# A nanobody against ribosomal protein bL17

The starting design is a nanobody modelled against a largely helical patch of bL17, a protein of the large ribosomal subunit, here from the Terrabacteria group. Its CDR2 lies along one helix, with CDR1 and CDR3 reaching toward a neighbouring loop. Every structure and every statement about binding here comes from computation rather than measurement.

Target sequence: MLGAVTRKLNRDTGERKALFRDLVGALILNGRVETTVARAKETKKIADRLVDLALRGDLHARRQVRRLLTDDRVVRRLFAEVAPKFQKGRGGYTRIVRTRARRGDAAEMAIIELLA

Starting nanobody: EVQLQASGGGLVQPGGSLRLSCAASGIISSIYYMSWYRQAPGKQREVVATIFNDGGPYYQDSVEGRFTISRDMAKNTVYLQMNSLKPEDTAVYFCNARLAGRDGGTYWGQGTQVTVSS

This is the structural model for those sequences.
Amino acid sequence: MLGAVTRKLNRDTGERKALFRDLVGALILNGRVETTVARAKETKKIADRLVDLALRGDLHARRQVRRLLTDDRVVRRLFAEVAPKFQKGRGGYTRIVRTRARRGDAAEMAIIELLA
Amino acid sequence: EVQLQASGGGLVQPGGSLRLSCAASGIISSIYYMSWYRQAPGKQREVVATIFNDGGPYYQDSVEGRFTISRDMAKNTVYLQMNSLKPEDTAVYFCNARLAGRDGGTYWGQGTQVTVSS
């Protein structure tokens, strides 16, 4: 999964994986998370993929989810509560709503949230 | 094909207890997890509790600490022990099973009514 969105290995690759694991985990546990627009767009790609995998539910899909999500609580919520609220094949299980520029560095901020 | 039979519903006063049972039969070797859902009139169906094949449970926040999900592997039956029942727990409760096979199919049992009223 992250292999589709990550480049060849270096230290930034590991830090990037940890960042998006944390963002996606927060999204799954809380239903929403605030971050920069750029990070929200990447988080959406990953989260939509994870929901698709959880809807499929087979052993291969479970293994792919576990490659990113290491916290059992996050994985259980994804499979037991989050994914069942959606129907397969619709796509777009999350949305991004732009908010205001972050104070200090003027980074564009957004909220990404689960659509159910 | 999996067949699920839910039972154990009834009328109970606030603070009371009920135990729901969901017996699974048919081609059950690939069940990944089993869940209890509930649906109140005019509301969407919602997950209440889930037990995964490794024994790990999941509970919705409003029932955690009051409800306990468990299973009897020999009987292929999942139980939901519901304690400290509140009027807001009134709903039709459904058992659900998710398969881990190639298609990951989902199966539903018939509902059992739980009514909590004074």
């Amino acid at each position: 999964m992250l292999g589709a969105v990550t480049r060849k290995l270096n230290r930034d690759t590991g830090e990037r994986k940890a960042l998006f694991r944390d963002l996606v985990g927060a999204l799954i546990l809380n239903g929403r998370v605030e971050t920069t627009v750029a990070r929200a767009k990447e988080t959406k790609k990953i989260a939509d993929r994870l929901v698709d995998l959880a809807l499929r539910g087979d052993l291969h899909a479970r293994r792919q989810v576990r490659r990113l999500l290491t916290d059992d609580r996050v994985v259980r919520r994804l499979f037991a509560e989050v994914a069942p609220k959606f129907q397969k094949g619709r796509g777009g299980y999350t949305r991004i709503v732009r908010t205001r520029a972050r104070r200090g560095d003027a980074a564009e901020m957004a909220i990404i949230e689960l659509l159910a | 094909e999996v067949q699920l039979q839910a039972s154990g519903g009834g009328l109970v006063q606030p603070g009371g207890s009920l135990r729901l049972s969901c017996a699974a039969s048919g081609i059950i070797s690939s069940i990944y997890y089993m869940s209890w859902y509930r649906q109140a009139p005019g509301k969407q169906r919602e997950v209440v509790a889930t037990i995964f094949n490794d024994g790990g449970p999941y509970y919705q926040d409003s029932v955690e600490g009051r409800f306990t999900i468990s299973r009897d592997m020999a009987k292929n039956t999942v139980y939901l022990q519901m304690n400290s029942l509140k009027p807001e727990d009134t709903a039709v409760y459904f058992c659900n099973a998710r398969l881990a096979g190639r298609d990951g199919g989902t199966y539903w049992g018939q509902g059992t009514q739980v009514t909590v009223s004074s």

Numbering is sequential along each chain, and all substitutions are in the binder. In CDR2, Thr50 touches target Ala80, Phe52 rests against target Arg76, Phe79 and Ala80, and Tyr58 lies across target Arg77, Ala80 and Glu81, hydrogen bonding to the two charged residues. Framework Val47 also meets that glutamate. In CDR1, Tyr32 contacts target Arg62 and Phe79, while Tyr33 leans on the same phenylalanine and hydrogen bonds to its backbone. Arg98 of CDR3 hydrogen bonds to the backbone of target Leu55 and Arg56.

## The three loops across the site

Round 1 combines Y58R with R98F, and predicted affinity is far lower. No reliable binding pose emerges, so the starting nanobody remains the working design. Arginine at 58 would bring positive charge beside target Arg77, and phenylalanine at 98 has no side-chain donor for the target backbone. Either could be responsible.

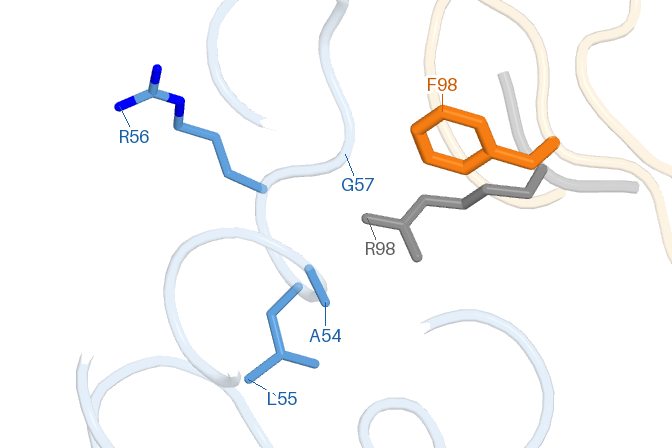
R98F overlaid on the earlier pose near target Ala54 to Gly57, with the old side chain gray, the new one orange and target residues blue. Here and below, any dashes link polar atoms that lie close in one sampled model; the text follows the consensus of the predictions, so the two can differ.

Round 2, G56V with R98I, also gives much lower predicted affinity. Binder Gly56 only grazes target Arg76, but valine restricts the backbone conformations open to CDR2. Isoleucine cannot make the hydrogen bonds of binder Arg98. The variant has no dependable placement, and the two effects cannot be separated.

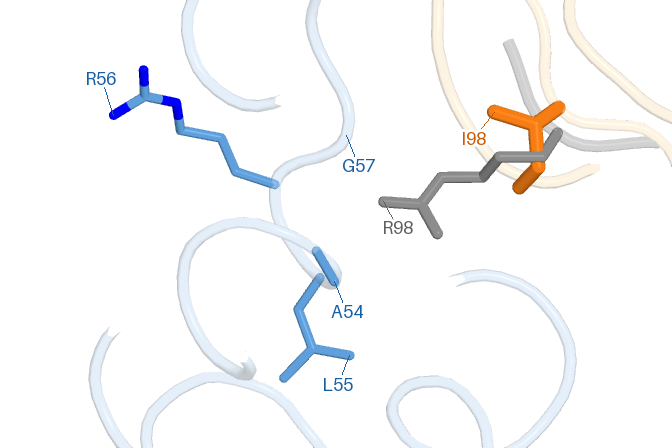
R98I overlaid on the earlier pose beside target Ala54, Leu55, Arg56 and Gly57.

With F52N and G104F in round 3, predicted affinity falls steeply and the pose becomes uncertain. Asparagine offers a small polar amide where a ring covered target Phe79 and Ala80. The second substitution adds bulk to CDR3 at a glycine that scarcely reached target Arg56.

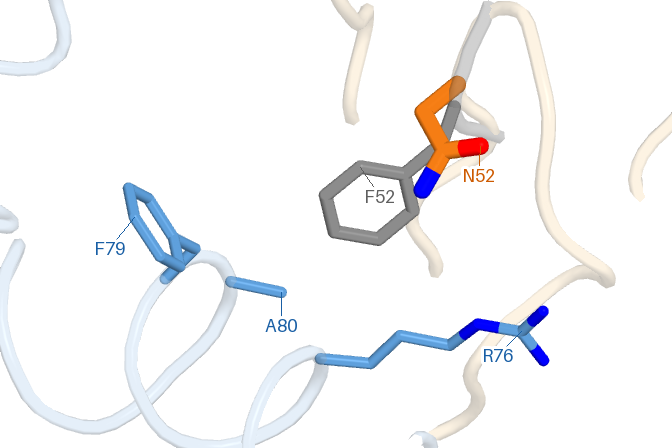
F52N set into the earlier pose against target Arg76, Phe79 and Ala80.

Y32H and Y58W, in round 4, leave predicted affinity far below that of the working design. Both keep an aromatic ring, yet no convincing complex forms. Histidine offers less nonpolar surface to target Arg62 and Phe79, while tryptophan is bulkier and lacks the hydroxyl that tyrosine presents to target Arg77 and Glu81.

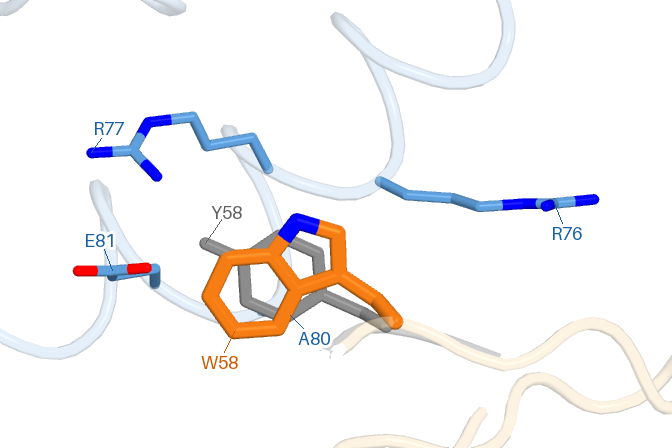
Y58W on the earlier pose, with target Arg76, Arg77, Ala80 and Glu81.

Round 5 introduces D54N and G101I, for a large drop in predicted affinity. The original residues merely brush target Arg76 and Asp58, respectively, so their contacts do not explain why the pose is lost. Removing negative charge near an arginine-rich surface, or stiffening CDR3, might contribute.

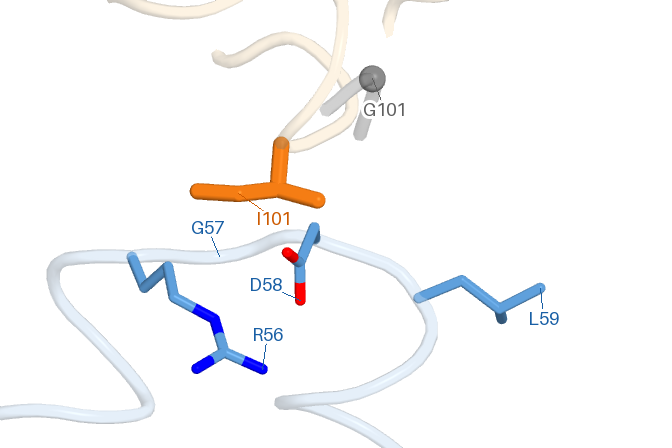
G101I superposed on the earlier pose near target Arg56 to Leu59.

## CDR2 and the target helix from Arg76 to Glu81

Round 6 makes Y58G alone, and predicted affinity is far lower. Glycine removes the ring lying over target Arg77, Ala80 and Glu81 together with the hydrogen-bonding hydroxyl, and no credible pose remains. This single substitution suggests that the tyrosine is an anchor.

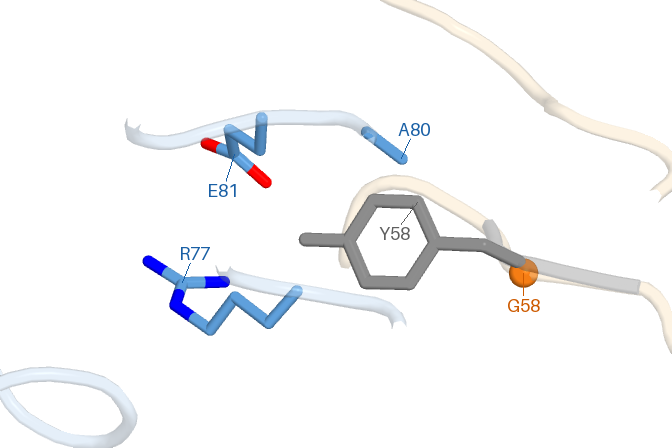
Y58G overlaid on the earlier pose by target Arg77, Ala80 and Glu81.

Predicted affinity is again much lower in round 7, with R98Q and L99E. Glutamine can donate hydrogen bonds, but it is shorter than arginine and uncharged, so it may not reach the target backbone. Glutamate adds a charge where binder Leu99 lightly touched target Gly57. The variant cannot be placed with confidence.

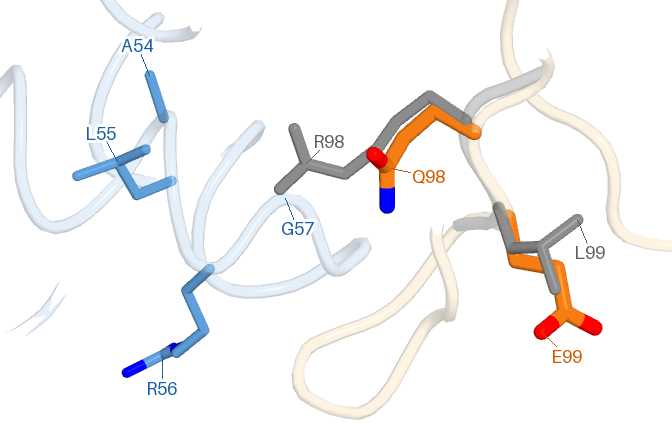
R98Q and L99E on the earlier pose beside target Ala54 to Gly57.

F52S, the only substitution in round 8, sharply lowers predicted affinity. Serine is too small to cover target Arg76, Phe79 and Ala80, and the complex is no longer well defined. The phenyl ring appears to be another anchor, shielding a nonpolar patch on the helix.

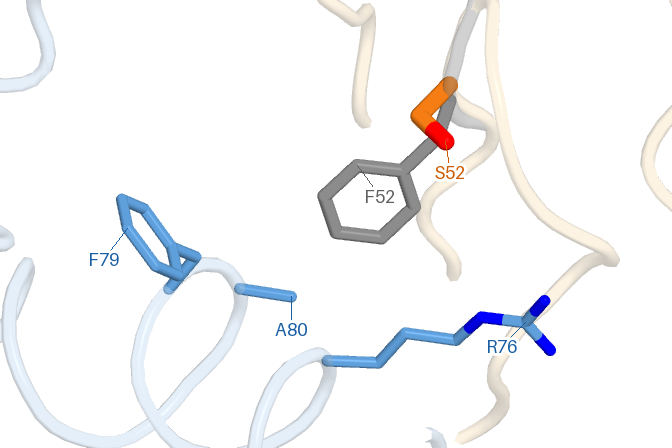
F52S set into the earlier pose facing target Arg76, Phe79 and Ala80.

Round 9 pairs T50I with F52E, and predicted affinity ends far lower. Isoleucine adds bulk against target Ala80. Glutamate could in principle pair with target Arg76, but it also places a charge on the nonpolar patch. No trustworthy pose results, and the working design is still the original.

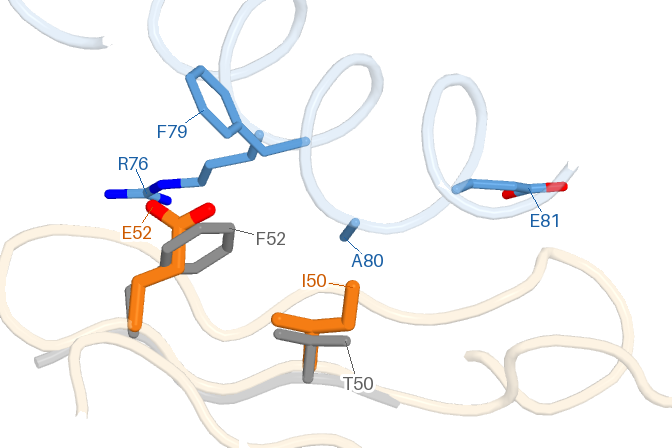
F52E and T50I on the earlier pose, with target Arg76, Phe79, Ala80 and Glu81.

## CDR1 and the rim of CDR2

In round 10, Y32F and A100S give higher predicted affinity, and the variant becomes the working design. Binder Phe32 keeps the contacts with target Arg62 and Phe79 and extends to Gly57, Asp58 and Leu59, perhaps because a ring without a hydroxyl settles closer to that loop. Binder Ser100 remains peripheral. Elsewhere, binder Asp54 forms a salt bridge with target Arg62, the backbone of binder Pro57 hydrogen bonds to target Arg76, and binder Tyr33 loses its hold on target Phe79. The gain cannot be assigned to either substitution alone.

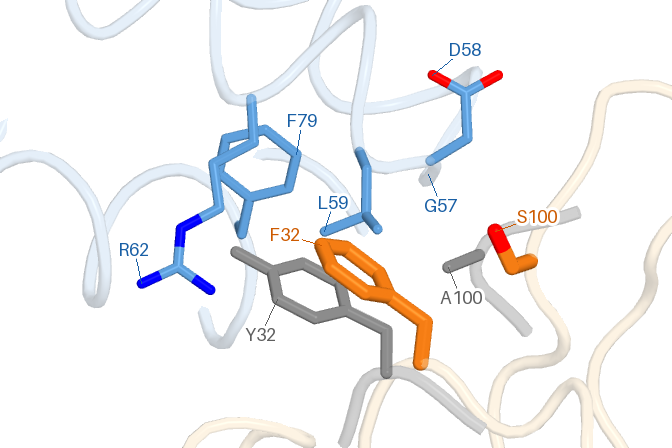
Y32F and A100S with target Gly57, Asp58, Leu59, Arg62 and Phe79.

Round 11 tests P57V, which makes predicted affinity much lower. The proline's hydrogen bond to target Arg76 uses its backbone, which valine could also supply, yet the pose becomes unreliable. Proline's rigid ring may hold this stretch of CDR2 in shape beside binder Tyr58.

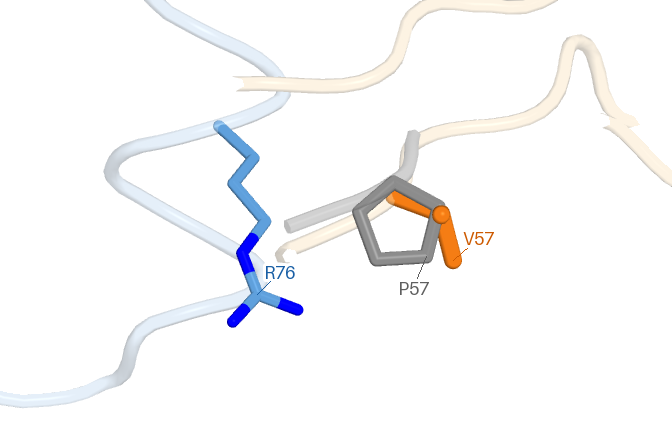
P57V next to target Arg76.

N53Q with G56R, in round 12, brings a large fall in predicted affinity. Binder Gln53 skims target Leu59 as the asparagine did, and binder Arg56 even gains a salt bridge with target Asp72. These contacts do not account for the outcome, although losing glycine's flexibility or adding positive charge near target Arg76 could be costly.

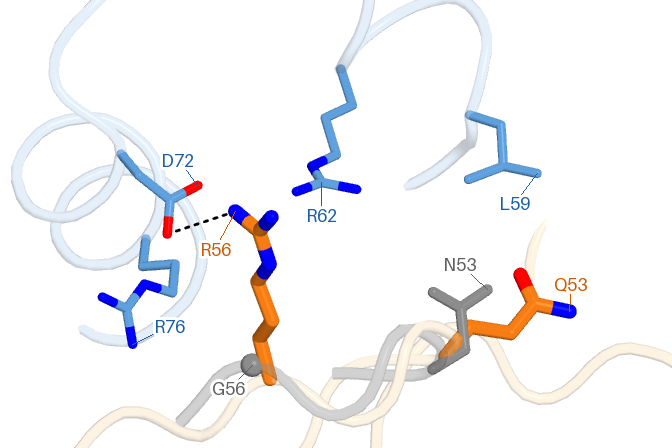
G56R and N53Q among target Leu59, Arg62, Asp72 and Arg76.

Round 13 makes Y33A, and predicted affinity is higher, so the alanine is carried forward. The tyrosine had only marginal contact with target Phe79 and Pro84 by this stage, and alanine has no persistent contact. Binder Arg98 now hydrogen bonds to the backbone of target Ala54 and Phe79, and binder Gly101 makes a backbone hydrogen bond with target Arg56, although binder Phe32 withdraws from target Asp58, Leu59 and Arg62. Removing an underused ring plausibly makes room for CDR3 to settle.

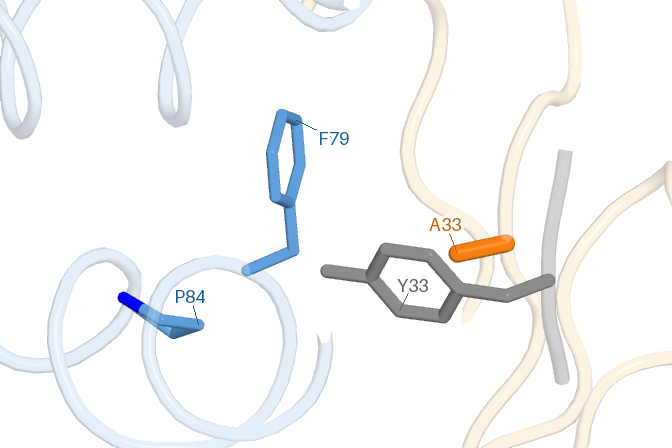
Y33A near target Phe79 and Pro84.

## Around target Arg62 and Phe79

R98K in round 14 leaves predicted affinity far lower. Lysine keeps the positive charge, but the variant finds no dependable pose. Arginine's flat guanidinium group, with several donors, can bridge the backbone of target Ala54 and Phe79 in a way that a single amine probably cannot. A need for that geometry would also fit the earlier phenylalanine, isoleucine and glutamine variants.

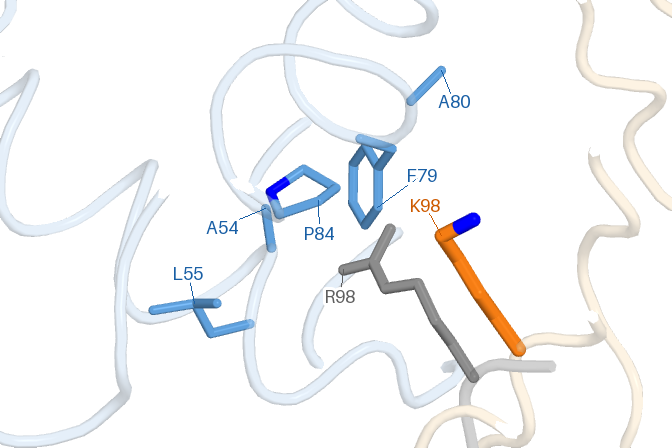
R98K with target Ala54, Leu55, Phe79, Ala80 and Pro84.

Round 15 brings I28T and N53D, and with them higher predicted affinity. Both enter the working design. Binder position 28 has no lasting target contact before or after, whereas Asp53 forms a salt bridge with target Arg62 that the neutral asparagine could not. Binder Phe32 gains contact with target Asp58, Arg62 and Phe79, while the backbone hydrogen bonds of binder Gly101 and Gly104, to target Arg56 and Lys88, disappear. The salt bridge is the likelier explanation, though it is not tested in isolation.

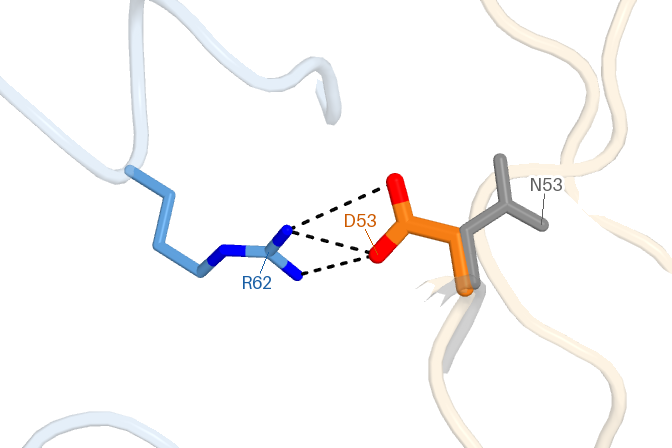
N53D beside target Arg62.

Round 16 substitutes Y58E, and predicted affinity drops a long way. The tyrosine now spans target Arg76, Arg77, Ala80 and Glu81. Glutamate might attract the arginines, but it lacks the ring's broad surface and could repel target Glu81. No clear pose survives.

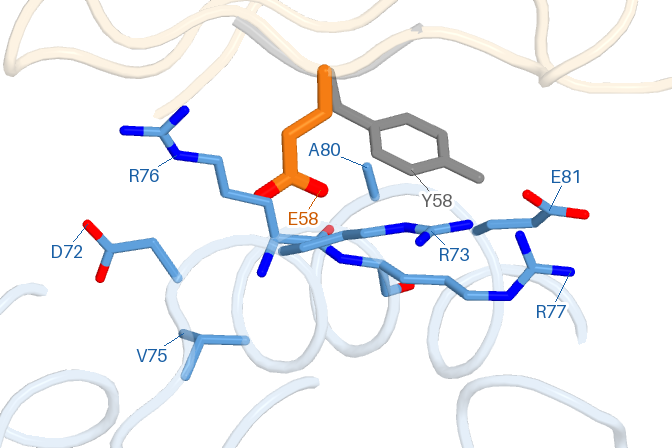
Y58E overlaid on the earlier pose near target Arg76, Arg77, Ala80 and Glu81.

For F52M and Y58F in round 17, predicted affinity is much lower. Methionine replaces the rigid ring over target Phe79 and Ala80 with a flexible chain, and phenylalanine lacks the hydroxyl for target Arg77 and Glu81. The pose is unresolved, and the pairing leaves open whether either conservative substitution would be tolerated alone.

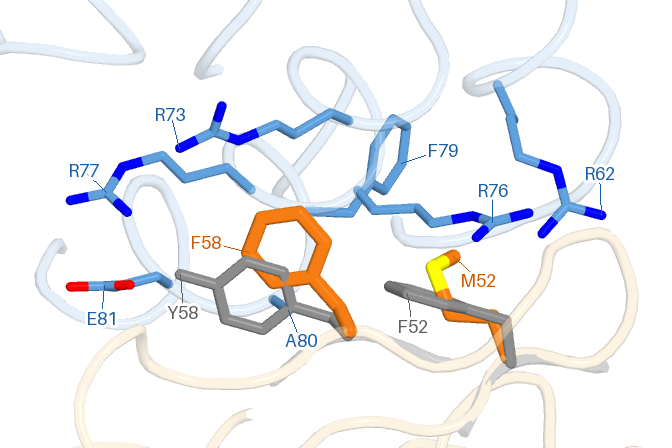
Y58F and F52M on the earlier pose, with target Arg62 and the helix carrying Arg76 to Glu81.

D54Q and Y58V, in round 18, likewise lower predicted affinity greatly. Glutamine removes a negative charge loosely adjacent to target Arg62 and Arg66. Valine can neither span the helix nor hydrogen bond through its side chain, and the complex is poorly determined. Every replacement tried at binder position 58 is consistent with a need for tyrosine's particular combination of ring and hydroxyl.

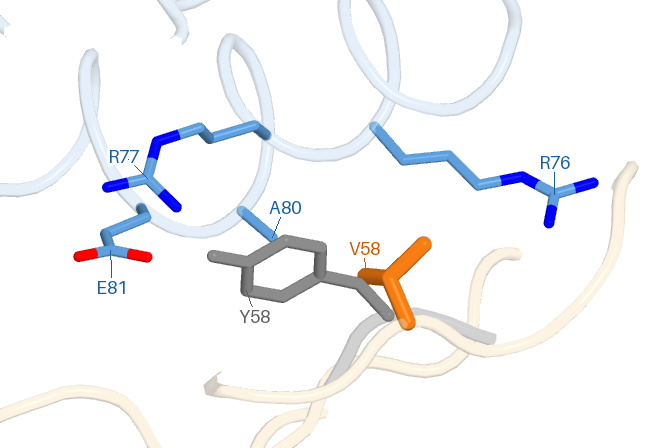
Y58V superposed on the earlier pose by target Arg76, Arg77, Ala80 and Glu81.

Round 19 applies F32Y and D53N, and predicted affinity is far lower than that of the working design. Binder Tyr32 retains only target Gly57, losing Asp58, Arg62 and Phe79, and Asn53 gives up the salt bridge. Target Arg62 instead contacts binder Phe52 and pairs with binder Asp54, apparently without compensating. This double reversion supports Phe32 and Asp53 as a pair, and both are retained.

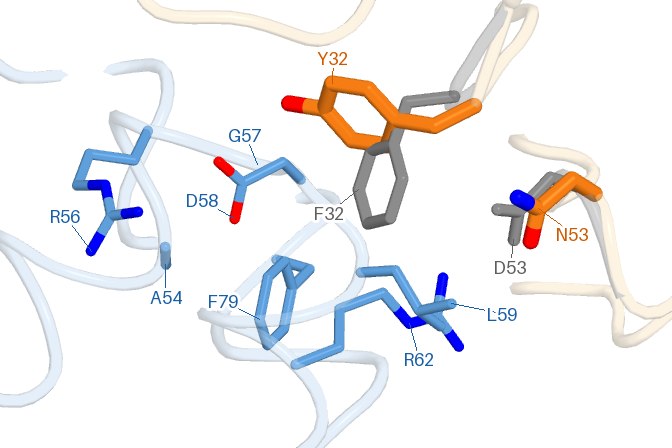
F32Y and D53N with target Gly57, Asp58, Leu59, Arg62 and Phe79.

## What the target asks of a binder

The best design is that of round 15, carrying I28T, Y32F, Y33A, N53D and A100S. Its predicted affinity is far higher than that of the starting nanobody, and its interface is modelled with confidence.

Final nanobody: EVQLQASGGGLVQPGGSLRLSCAASGITSSIFAMSWYRQAPGKQREVVATIFDDGGPYYQDSVEGRFTISRDMAKNTVYLQMNSLKPEDTAVYFCNARLSGRDGGTYWGQGTQVTVSS

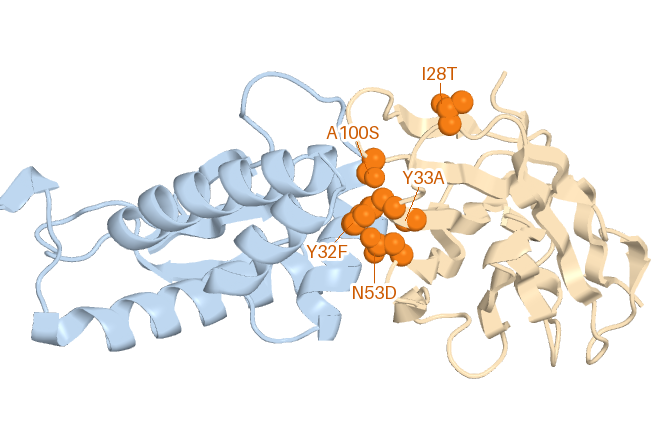
The final complex, with the target pale blue, the binder pale orange and side chains that differ from the start as orange spheres.

The predictions favor an aromatic CDR2 face against the target helix: Phe52 over target Arg76, Phe79 and Ala80, and Tyr58 supplying both a ring and hydrogen bonds to target Arg77 and Glu81. Binder Val47 and Thr50 flank these contacts, and Pro57 presents its backbone to target Arg76. In CDR3 they favor arginine at 98, directed at the backbone of target Phe79, with a small residue at CDR1 position 33. Around target Arg62 they favor phenylalanine at binder position 32 together with aspartate at 53.

The predictions argue against small polar residues at binder position 52, removing the ring at 58, exchanging Pro57 for valine, and treating lysine as equivalent to Arg98. Larger side chains at binder glycines 56, 101 and 104 also warrant caution, although they appear only alongside other substitutions.